# Redesigning a minibinder for a WYL domain protein

The target is a WYL domain-containing protein from Sphingopyxis.

Target sequence: MNIIELAVEALDRAIPLCILYEGKPKTIEVHAVGLSVKDNAPVIRGFQIDGEASRPLPCWALLRVDKIEEAGFGTPTSDAPRPGYVQGDKQMSKIIREIVL

Starting binder: HREESEEEEEEEEERRRRVRKLAERLDKEIRILETVPPDAENILRVAREIIIYLQLFFNRAEGGGREEAERFAARFEAVLARRLAELEEEEAQ

Folding the sequences together gives this model.
């Protein structure tokens, strides 16, 4: 199962996704999977609940799939959708899957 | 057949390389847990990061890799228990 498939599955099943992003361990709650407006590369809109971040947790992030080195399902259950998620993410040129509010 | 066999061999080597990298990162983080200053914030922060690495390792640990993952988990649990006991003892003084 590739990373996009894992992210969609995590979103659909309400399971957190554990990743290594640029070598940093992160646990995220996937809210949308799509393509970046900048270059149509795959991206994930995630709410980071644990791990290493440059901002205080919890925080929103738009993560590039090509920078994810590892991905797998986490535990416990995801509490998505989180306050602050905006339907129709404007940073995505195409939305492959998005959480239902 | 030859191109398919080479592709399969390259994929297997890449998989092994990724597992090895996870193991190296996990070993390093557990060593950090052994030595971080004895305060609850540092111990728990490092412990939560190790849990993320363990989850990723277990997700990849199909077949024979499960034993190695279980050994990492056991080592982590032992180190964490020791560090928490040390913290409790220090706070009681």
């Amino acid at each position: 199962m590739n990373i996009i498939e894992l992210a969609v599955e995590a979103l659909d099943r309400a399971i957190p996704l554990c990743i290594l992003y640029e070598g940093k361990p992160k646990t995220i709650e996937v809210h949308a999977v799509g393509l970046s407006v900048k270059d149509n590369a795959p991206v994930i809109r995630g709410f980071q609940i644990d791990g290493e971040a440059s901002r205080p947790l919890p925080c929103w992030a738009l993560l590039r799939v090509d920078k994810i080195e590892e991905a797998g399902f986490g535990t416990p259950t995801s509490d998505a959708p989180r306050p602050g998620y905006v339907q129709g993410d404007k940073q995505m040129s195409k939305i492959i899957r998005e959480i239902v509010l | 057949h030859r191109e398919e066999s080479e592709e399969e061999e390259e994929e297997e080597e890449e998989r092994r390389r990724r597992v090895r990298k996870l193991a190296e990162r996990l070993d390093k983080e557990i060593r950090i847990l052994e030595t971080v200053p004895p305060d609850a914030e540092n111990i728990l922060r490092v412990a939560r990061e190790i849990i993320i690495y363990l989850q990723l390792f277990f997700n990849r640990a199909e077949g024979g890799g499960r034993e190695e993952a279980e050994r990492f988990a056991a080592r982590f649990e032992a180190v964490l228990a020791r560090r928490l006991a040390e913290l409790e003892e220090e706070e009681a003084q």

All structures and outcomes here are computational predictions about the binding interface, not measurements.

## 1. Arg20 and Glu49

The binder gets alanine in place of Arg20, which has no lasting target contact, and lysine in place of Glu49, which rests against the target's Pro25 near the negatively charged Glu52. What these substitutions do, basically, is boost predicted binding, and the variant becomes the baseline for the next step.

Ala20 stays out of the interface, while Lys49 keeps the Pro25 contact and forms a salt bridge with Glu52. Turning repulsion into attraction is a plausible explanation, though neither substitution is tested alone.

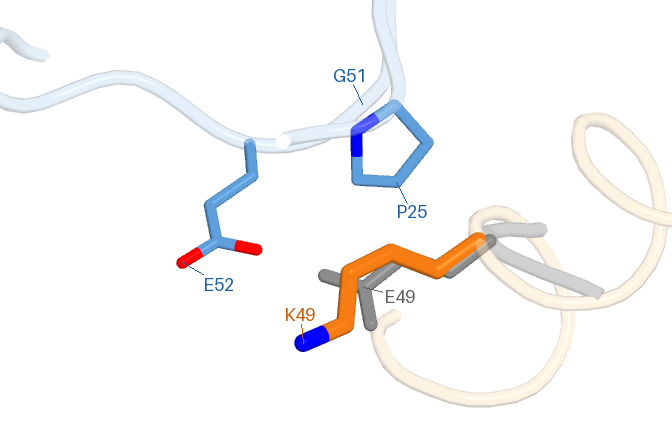
Lysine (orange) in place of Glu49 (gray), with the target's Pro25, Gly51 and Glu52 in blue. Here and below, any dashes link polar atoms that lie close in one sampled model; a bond that most other predictions lack is treated as absent in the text.

## 2. Leu56 and Arg60

Asparagine replaces Leu56, which lies against the target's strand residues Cys18, Ile19, Glu70 and Ala71, and threonine replaces Arg60, a salt-bridge partner of Glu70. Modeling suggests that the binder loses much of its affinity, so both are dropped.

The variant cannot be placed reliably on the target. A polar amide may suit leucine's largely nonpolar site poorly, but losing the arginine could also matter.

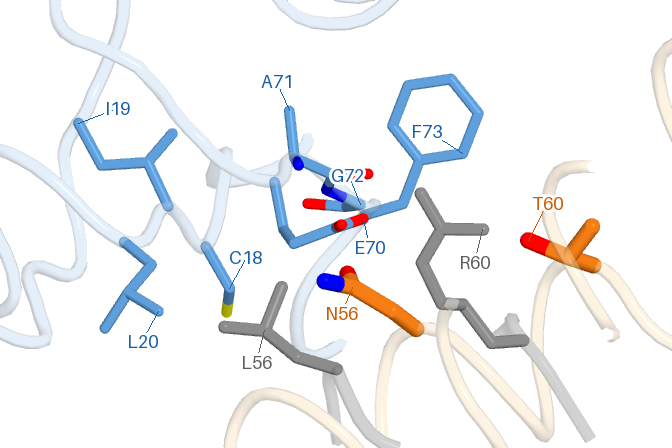
Asparagine and threonine in place of Leu56 and Arg60, with the target's Cys18, Ile19, Glu70 and Ala71.

## 3. Arg25 and Gln55

Glutamate replaces Arg25, a first-helix residue that touches the target's Leu20, hydrogen-bonds to its Gly23 backbone and pairs with its Glu69. Methionine replaces Gln55, which meets the target's Cys18. This variant, set against the baseline, is a weaker predicted binder and is discarded.

Met55 still reaches Cys18, but Glu25 finds no stable partner. Repulsion from Glu69 may contribute, although the methionine's effect cannot be separated out.

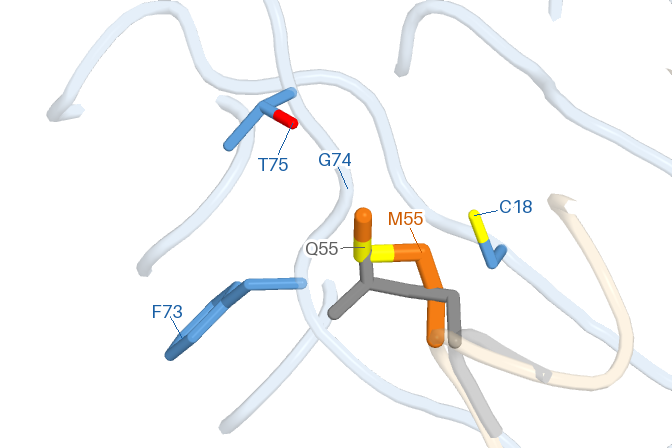
Methionine in place of Gln55, with the target's Cys18, Gly74 and Thr75.

## 4. Tyr53 and Gln55

This step puts arginine in place of Tyr53, which covers the target's Leu20 and Pro25, and tryptophan in place of Gln55, beside the target's Cys18. If both substitutions are made, the binder is expected to bind far worse, so the baseline stands.

No dependable bound arrangement emerges. A charge on a nonpolar patch, crowding by the tryptophan, or both could be responsible.

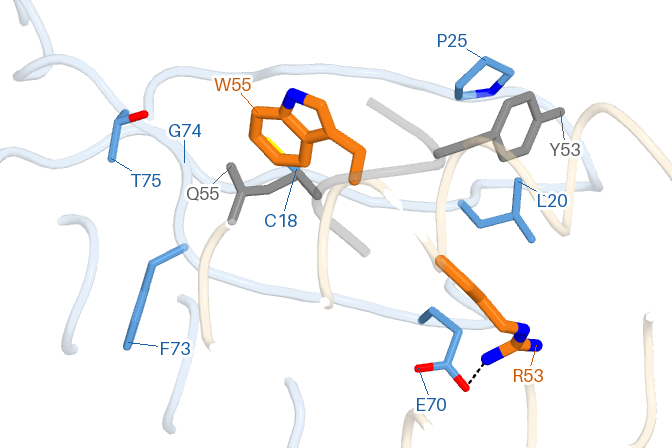
Arginine and tryptophan in place of Tyr53 and Gln55, with the target's Cys18, Leu20 and Pro25.

## 5. Asn59

Alanine replaces Asn59, which only grazes the target's Gly72 and Phe73. The computed verdict is neutral, and the baseline keeps its asparagine.

Ala59 brushes Gly72. Elsewhere, the binder's Arg18 gains a salt bridge to the target's Glu70, and its Leu56 reaches the target's Leu20. Either the amide adds little here or these contacts make up for it.

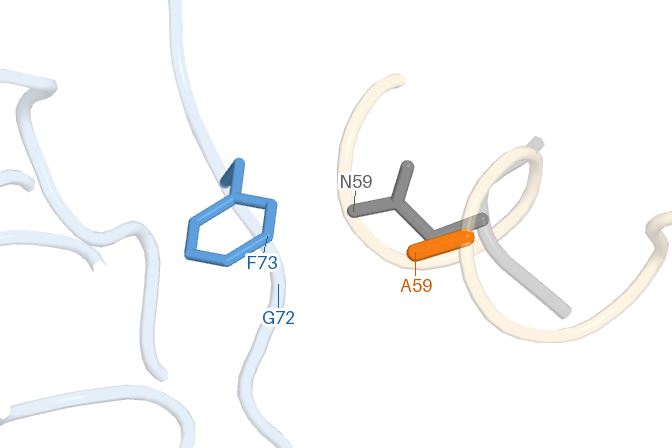
Alanine in place of Asn59, with the target's Gly72 and Phe73.

## 6. Leu22

On the binder's first helix, isoleucine replaces Leu22, which leans on the target's Glu70. Should this substitution be adopted, the target is predicted to be held more weakly, so leucine stays.

Ile22 also touches Glu70, leaving the loss unexplained by contacts. Isoleucine branches closer to the backbone and may fit this helical position less comfortably.

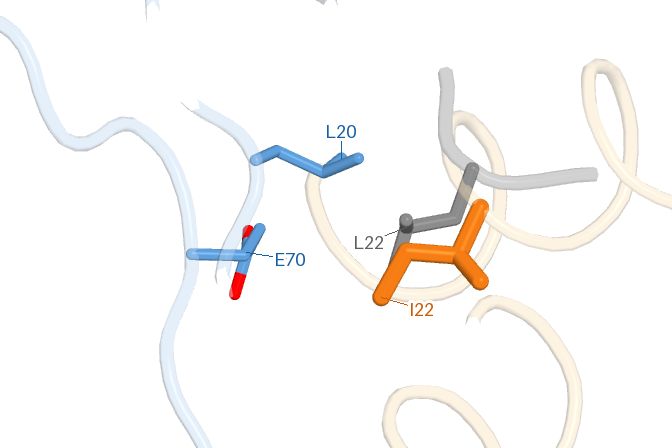
Isoleucine in place of Leu22, with the target's Leu20 and Glu70.

## 7. Leu22 again

Now tyrosine goes in place of Leu22, next to the target's Glu70. What this does, basically, is sharply reduce predicted binding, and the baseline is unchanged.

The binder no longer settles convincingly on the target. Together with the isoleucine result, this suggests a position sensitive to shape, perhaps without room for an aromatic ring.

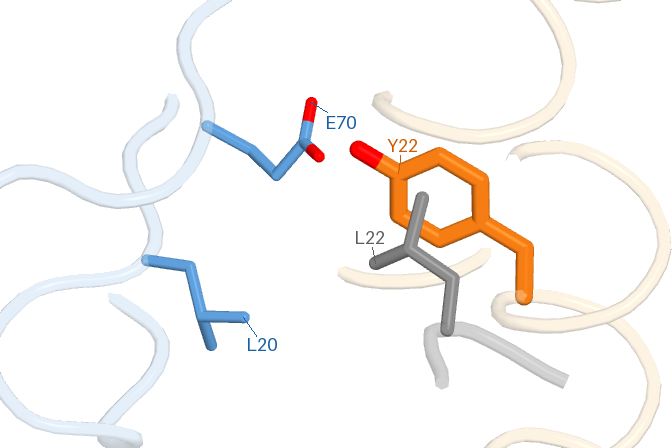
Tyrosine in place of Leu22, with the target's Leu20 and Glu70.

## 8. Leu56

Valine replaces Leu56 amid the target's Cys18, Ile19, Glu70 and Ala71. Modeling suggests that the binder loses a great deal of affinity, so leucine is retained.

Val56 has the same neighbors. The binder's Asn59 picks up the target's Ala71, while its Arg48 lets go of the target's Asp50. Being nonpolar is apparently not enough: the shorter valine may fill the site poorly and shift the helix.

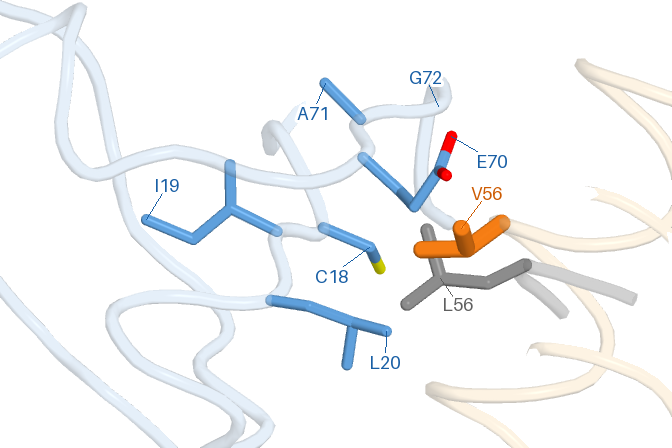
Valine in place of Leu56, with the target's Cys18, Ile19, Glu70 and Ala71.

## 9. Arg48

Leucine replaces Arg48, which sits against Asp50 in a target loop. Compared with the baseline, the variant is a far weaker predicted binder and is set aside.

Leu48 still touches Asp50, so the contacts offer no clear explanation. A long, positive side chain probably suits this acidic loop better than a hydrophobic one.

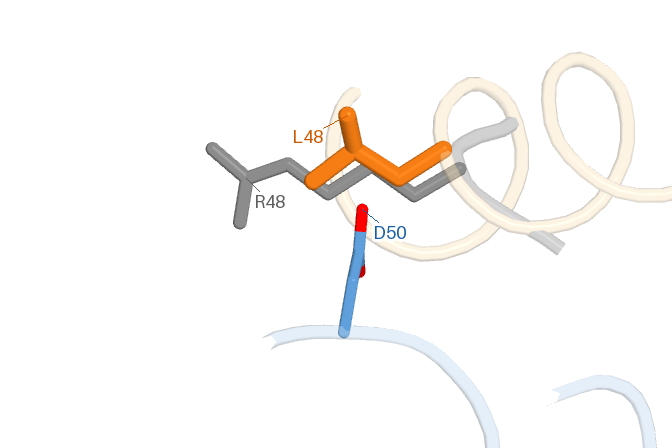
Leucine in place of Arg48, with the target's Asp50.

## 10. Tyr53

Tryptophan goes in place of Tyr53, over the target's Leu20 and Pro25. If this substitution is made, the binder is expected to bind much worse, so tyrosine remains.

Trp53 meets the same residues, and no lost contact accounts for the drop. Its larger ring system may fit this surface less snugly.

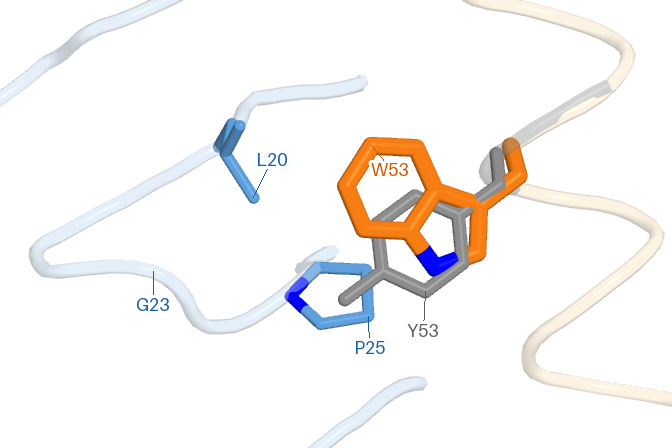
Tryptophan in place of Tyr53, with the target's Leu20, Gly23 and Pro25.

## 11. Arg48 and Asn59

Threonine replaces Arg48, beside the target's Asp50, and tyrosine replaces Asn59, which skims the target's Gly72 and Phe73. The computed verdict is a loss, and neither is kept.

Thr48 stays against Asp50, and Tyr59 rests on the target's Leu6 and Gly72. Given step 9, removing arginine is a likely cost, while the tyrosine's own effect is unknown.

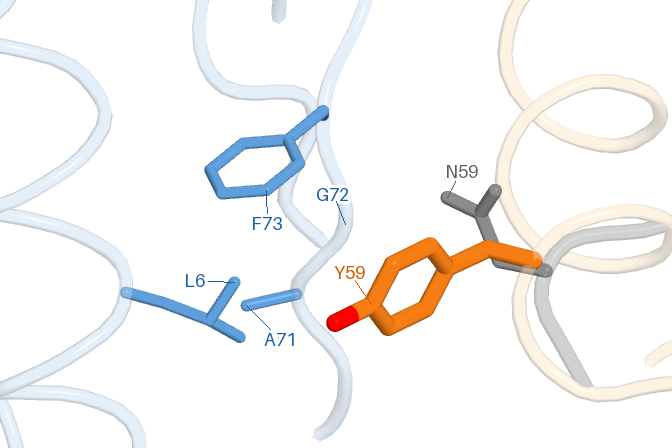
Tyrosine in place of Asn59, with the target's Leu6, Gly72 and Phe73.

## 12. Leu22 and Tyr53

Asparagine replaces Leu22, at the target's Glu70, and isoleucine replaces Tyr53, on the target's Leu20 and Pro25. Should both be adopted, the predicted hold on the target is far weaker, so the baseline stands.

Asn22 hydrogen-bonds to Glu70. Ile53 keeps Pro25 but loses Leu20, which the binder's Leu56 now touches. Both positions have proved sensitive on their own, and the new hydrogen bond seems unable to offset the altered packing.

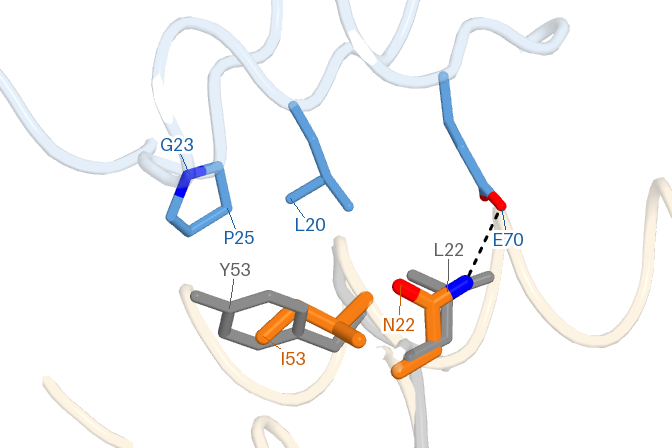
Asparagine and isoleucine in place of Leu22 and Tyr53, with the target's Leu20, Pro25 and Glu70.

## 13. Ile52

Threonine replaces Ile52, which lies along the target's Cys18, Pro25 and Lys26. What this does, basically, is improve predicted binding, and Thr52 joins the baseline.

Thr52 gives up Cys18, keeps Pro25 and Lys26, and hydrogen-bonds to the target's Thr27. The binder's Arg48 now touches the target's Leu57 and makes a backbone-to-backbone hydrogen bond with Gly51. On the binder's first helix, Arg18 pairs with the target's Glu70, Leu22 leaves that residue, and Arg25 loses its salt bridge to the target's Glu69. A smaller side chain with a hydroxyl may let the second helix settle closer to the target loop.

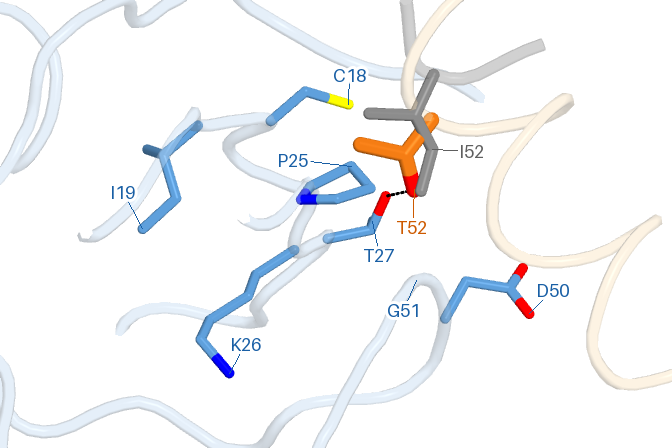
Threonine in place of Ile52, with the target's Cys18, Pro25, Lys26 and Thr27.

## 14. Leu56 again

Arginine replaces Leu56, still nestled among the target's Cys18, Ile19, Glu70 and Ala71. Modeling suggests that affinity falls steeply, and the substitution is dropped.

No reliable complex is predicted. Even with Glu70 nearby, a long, charged side chain probably cannot fit where leucine does.

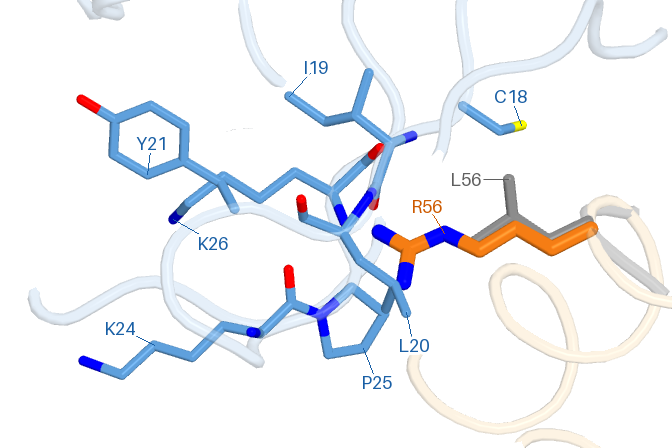
Arginine in place of Leu56, overlaid on the baseline's pose, with the target's Cys18, Ile19, Leu20 and Pro25.

## 15. Arg48 and Thr52

Asparagine replaces Arg48, which now forms a salt bridge with the target's Asp50 and also engages its Gly51 and Leu57. Valine replaces Thr52, the hydrogen-bond partner of the target's Thr27. Set against the baseline, this variant is a much weaker predicted binder and is discarded.

Asn48 merely touches Asp50, and Val52 keeps the target's Pro25 and Lys26 without bonding to Thr27. The binder's Arg25 and Gln55 also lose the target's Gly23 and Gly74, respectively. The missing charge and hydroxyl could each contribute.

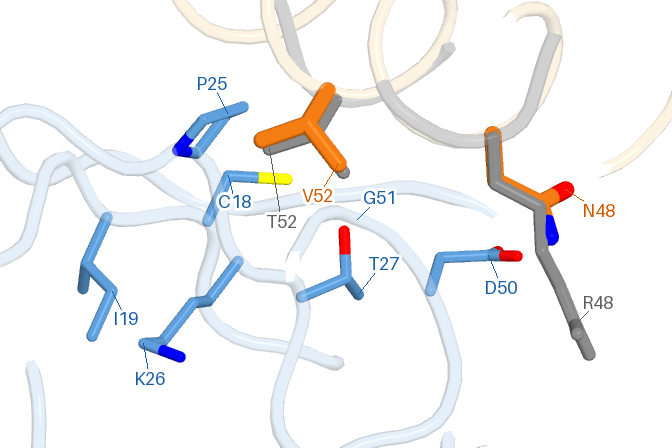
Asparagine and valine in place of Arg48 and Thr52, with the target's Pro25, Thr27, Asp50 and Gly51.

## 16. Ile51 and Arg60

Arginine replaces Ile51, which hardly reaches the target's Asp50. Valine replaces Arg60, which pairs with the target's Glu70 and hydrogen-bonds to its Ala71 backbone. If both substitutions are made, the binder is expected to bind better, and both are kept.

Arg51 lies against Asp50 and takes over the salt bridge from the binder's Arg48, while Val60 only brushes Glu70. The new pairing may outweigh what is lost, but neither substitution can be credited alone.

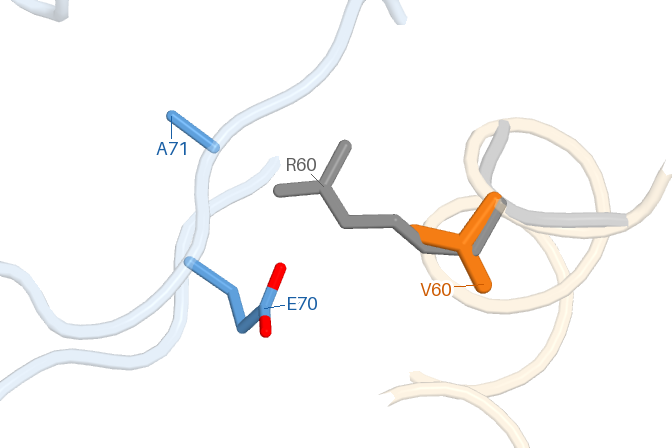
Valine in place of Arg60, with the target's Glu70 and Ala71.

## The final design

The best design comes from step 16 and carries Ala20, Lys49, Arg51, Thr52 and Val60. Its interface is confidently modeled, and it is predicted to bind far better than the start.

Final binder: HREESEEEEEEEEERRRRVAKLAERLDKEIRILETVPPDAENILRVARKIRTYLQLFFNVAEGGGREEAERFAARFEAVLARRLAELEEEEAQ

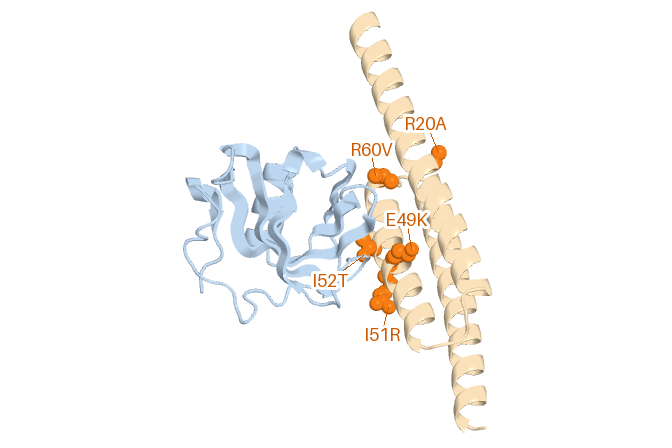
The final complex, with the target pale blue, the binder pale orange and side chains that differ from the start as orange spheres.

## What this target wants

The predictions favor a closely fitted core on the binder's second helix: Leu56 against the target's Cys18, Ile19, Glu70 and Ala71, and Tyr53 over its Leu20 and Pro25. Beside them, position 52 does better with threonine, which can hydrogen-bond to the target's Thr27, than with isoleucine.

Around that core, they favor positive side chains. The binder's Arg48, Lys49 and Arg51 face the target loop carrying Asp50 and Glu52, while its Arg18 and Lys21 pair with the target's Glu70 and Glu69. The binder's Arg25, Gln55 and Asn59 add hydrogen bonds to the target backbone, although alanine at 59 is neutral when tried. The binder's Arg60 can go, at least alongside Arg51.

The predictions argue against polar or charged residues at binder position 56, replacing Arg48, and placing acids near the target's acids. They also discourage seemingly conservative swaps in the binder: valine at 56, tryptophan at 53 and isoleucine at 22 all keep their target neighbors yet weaken predicted binding.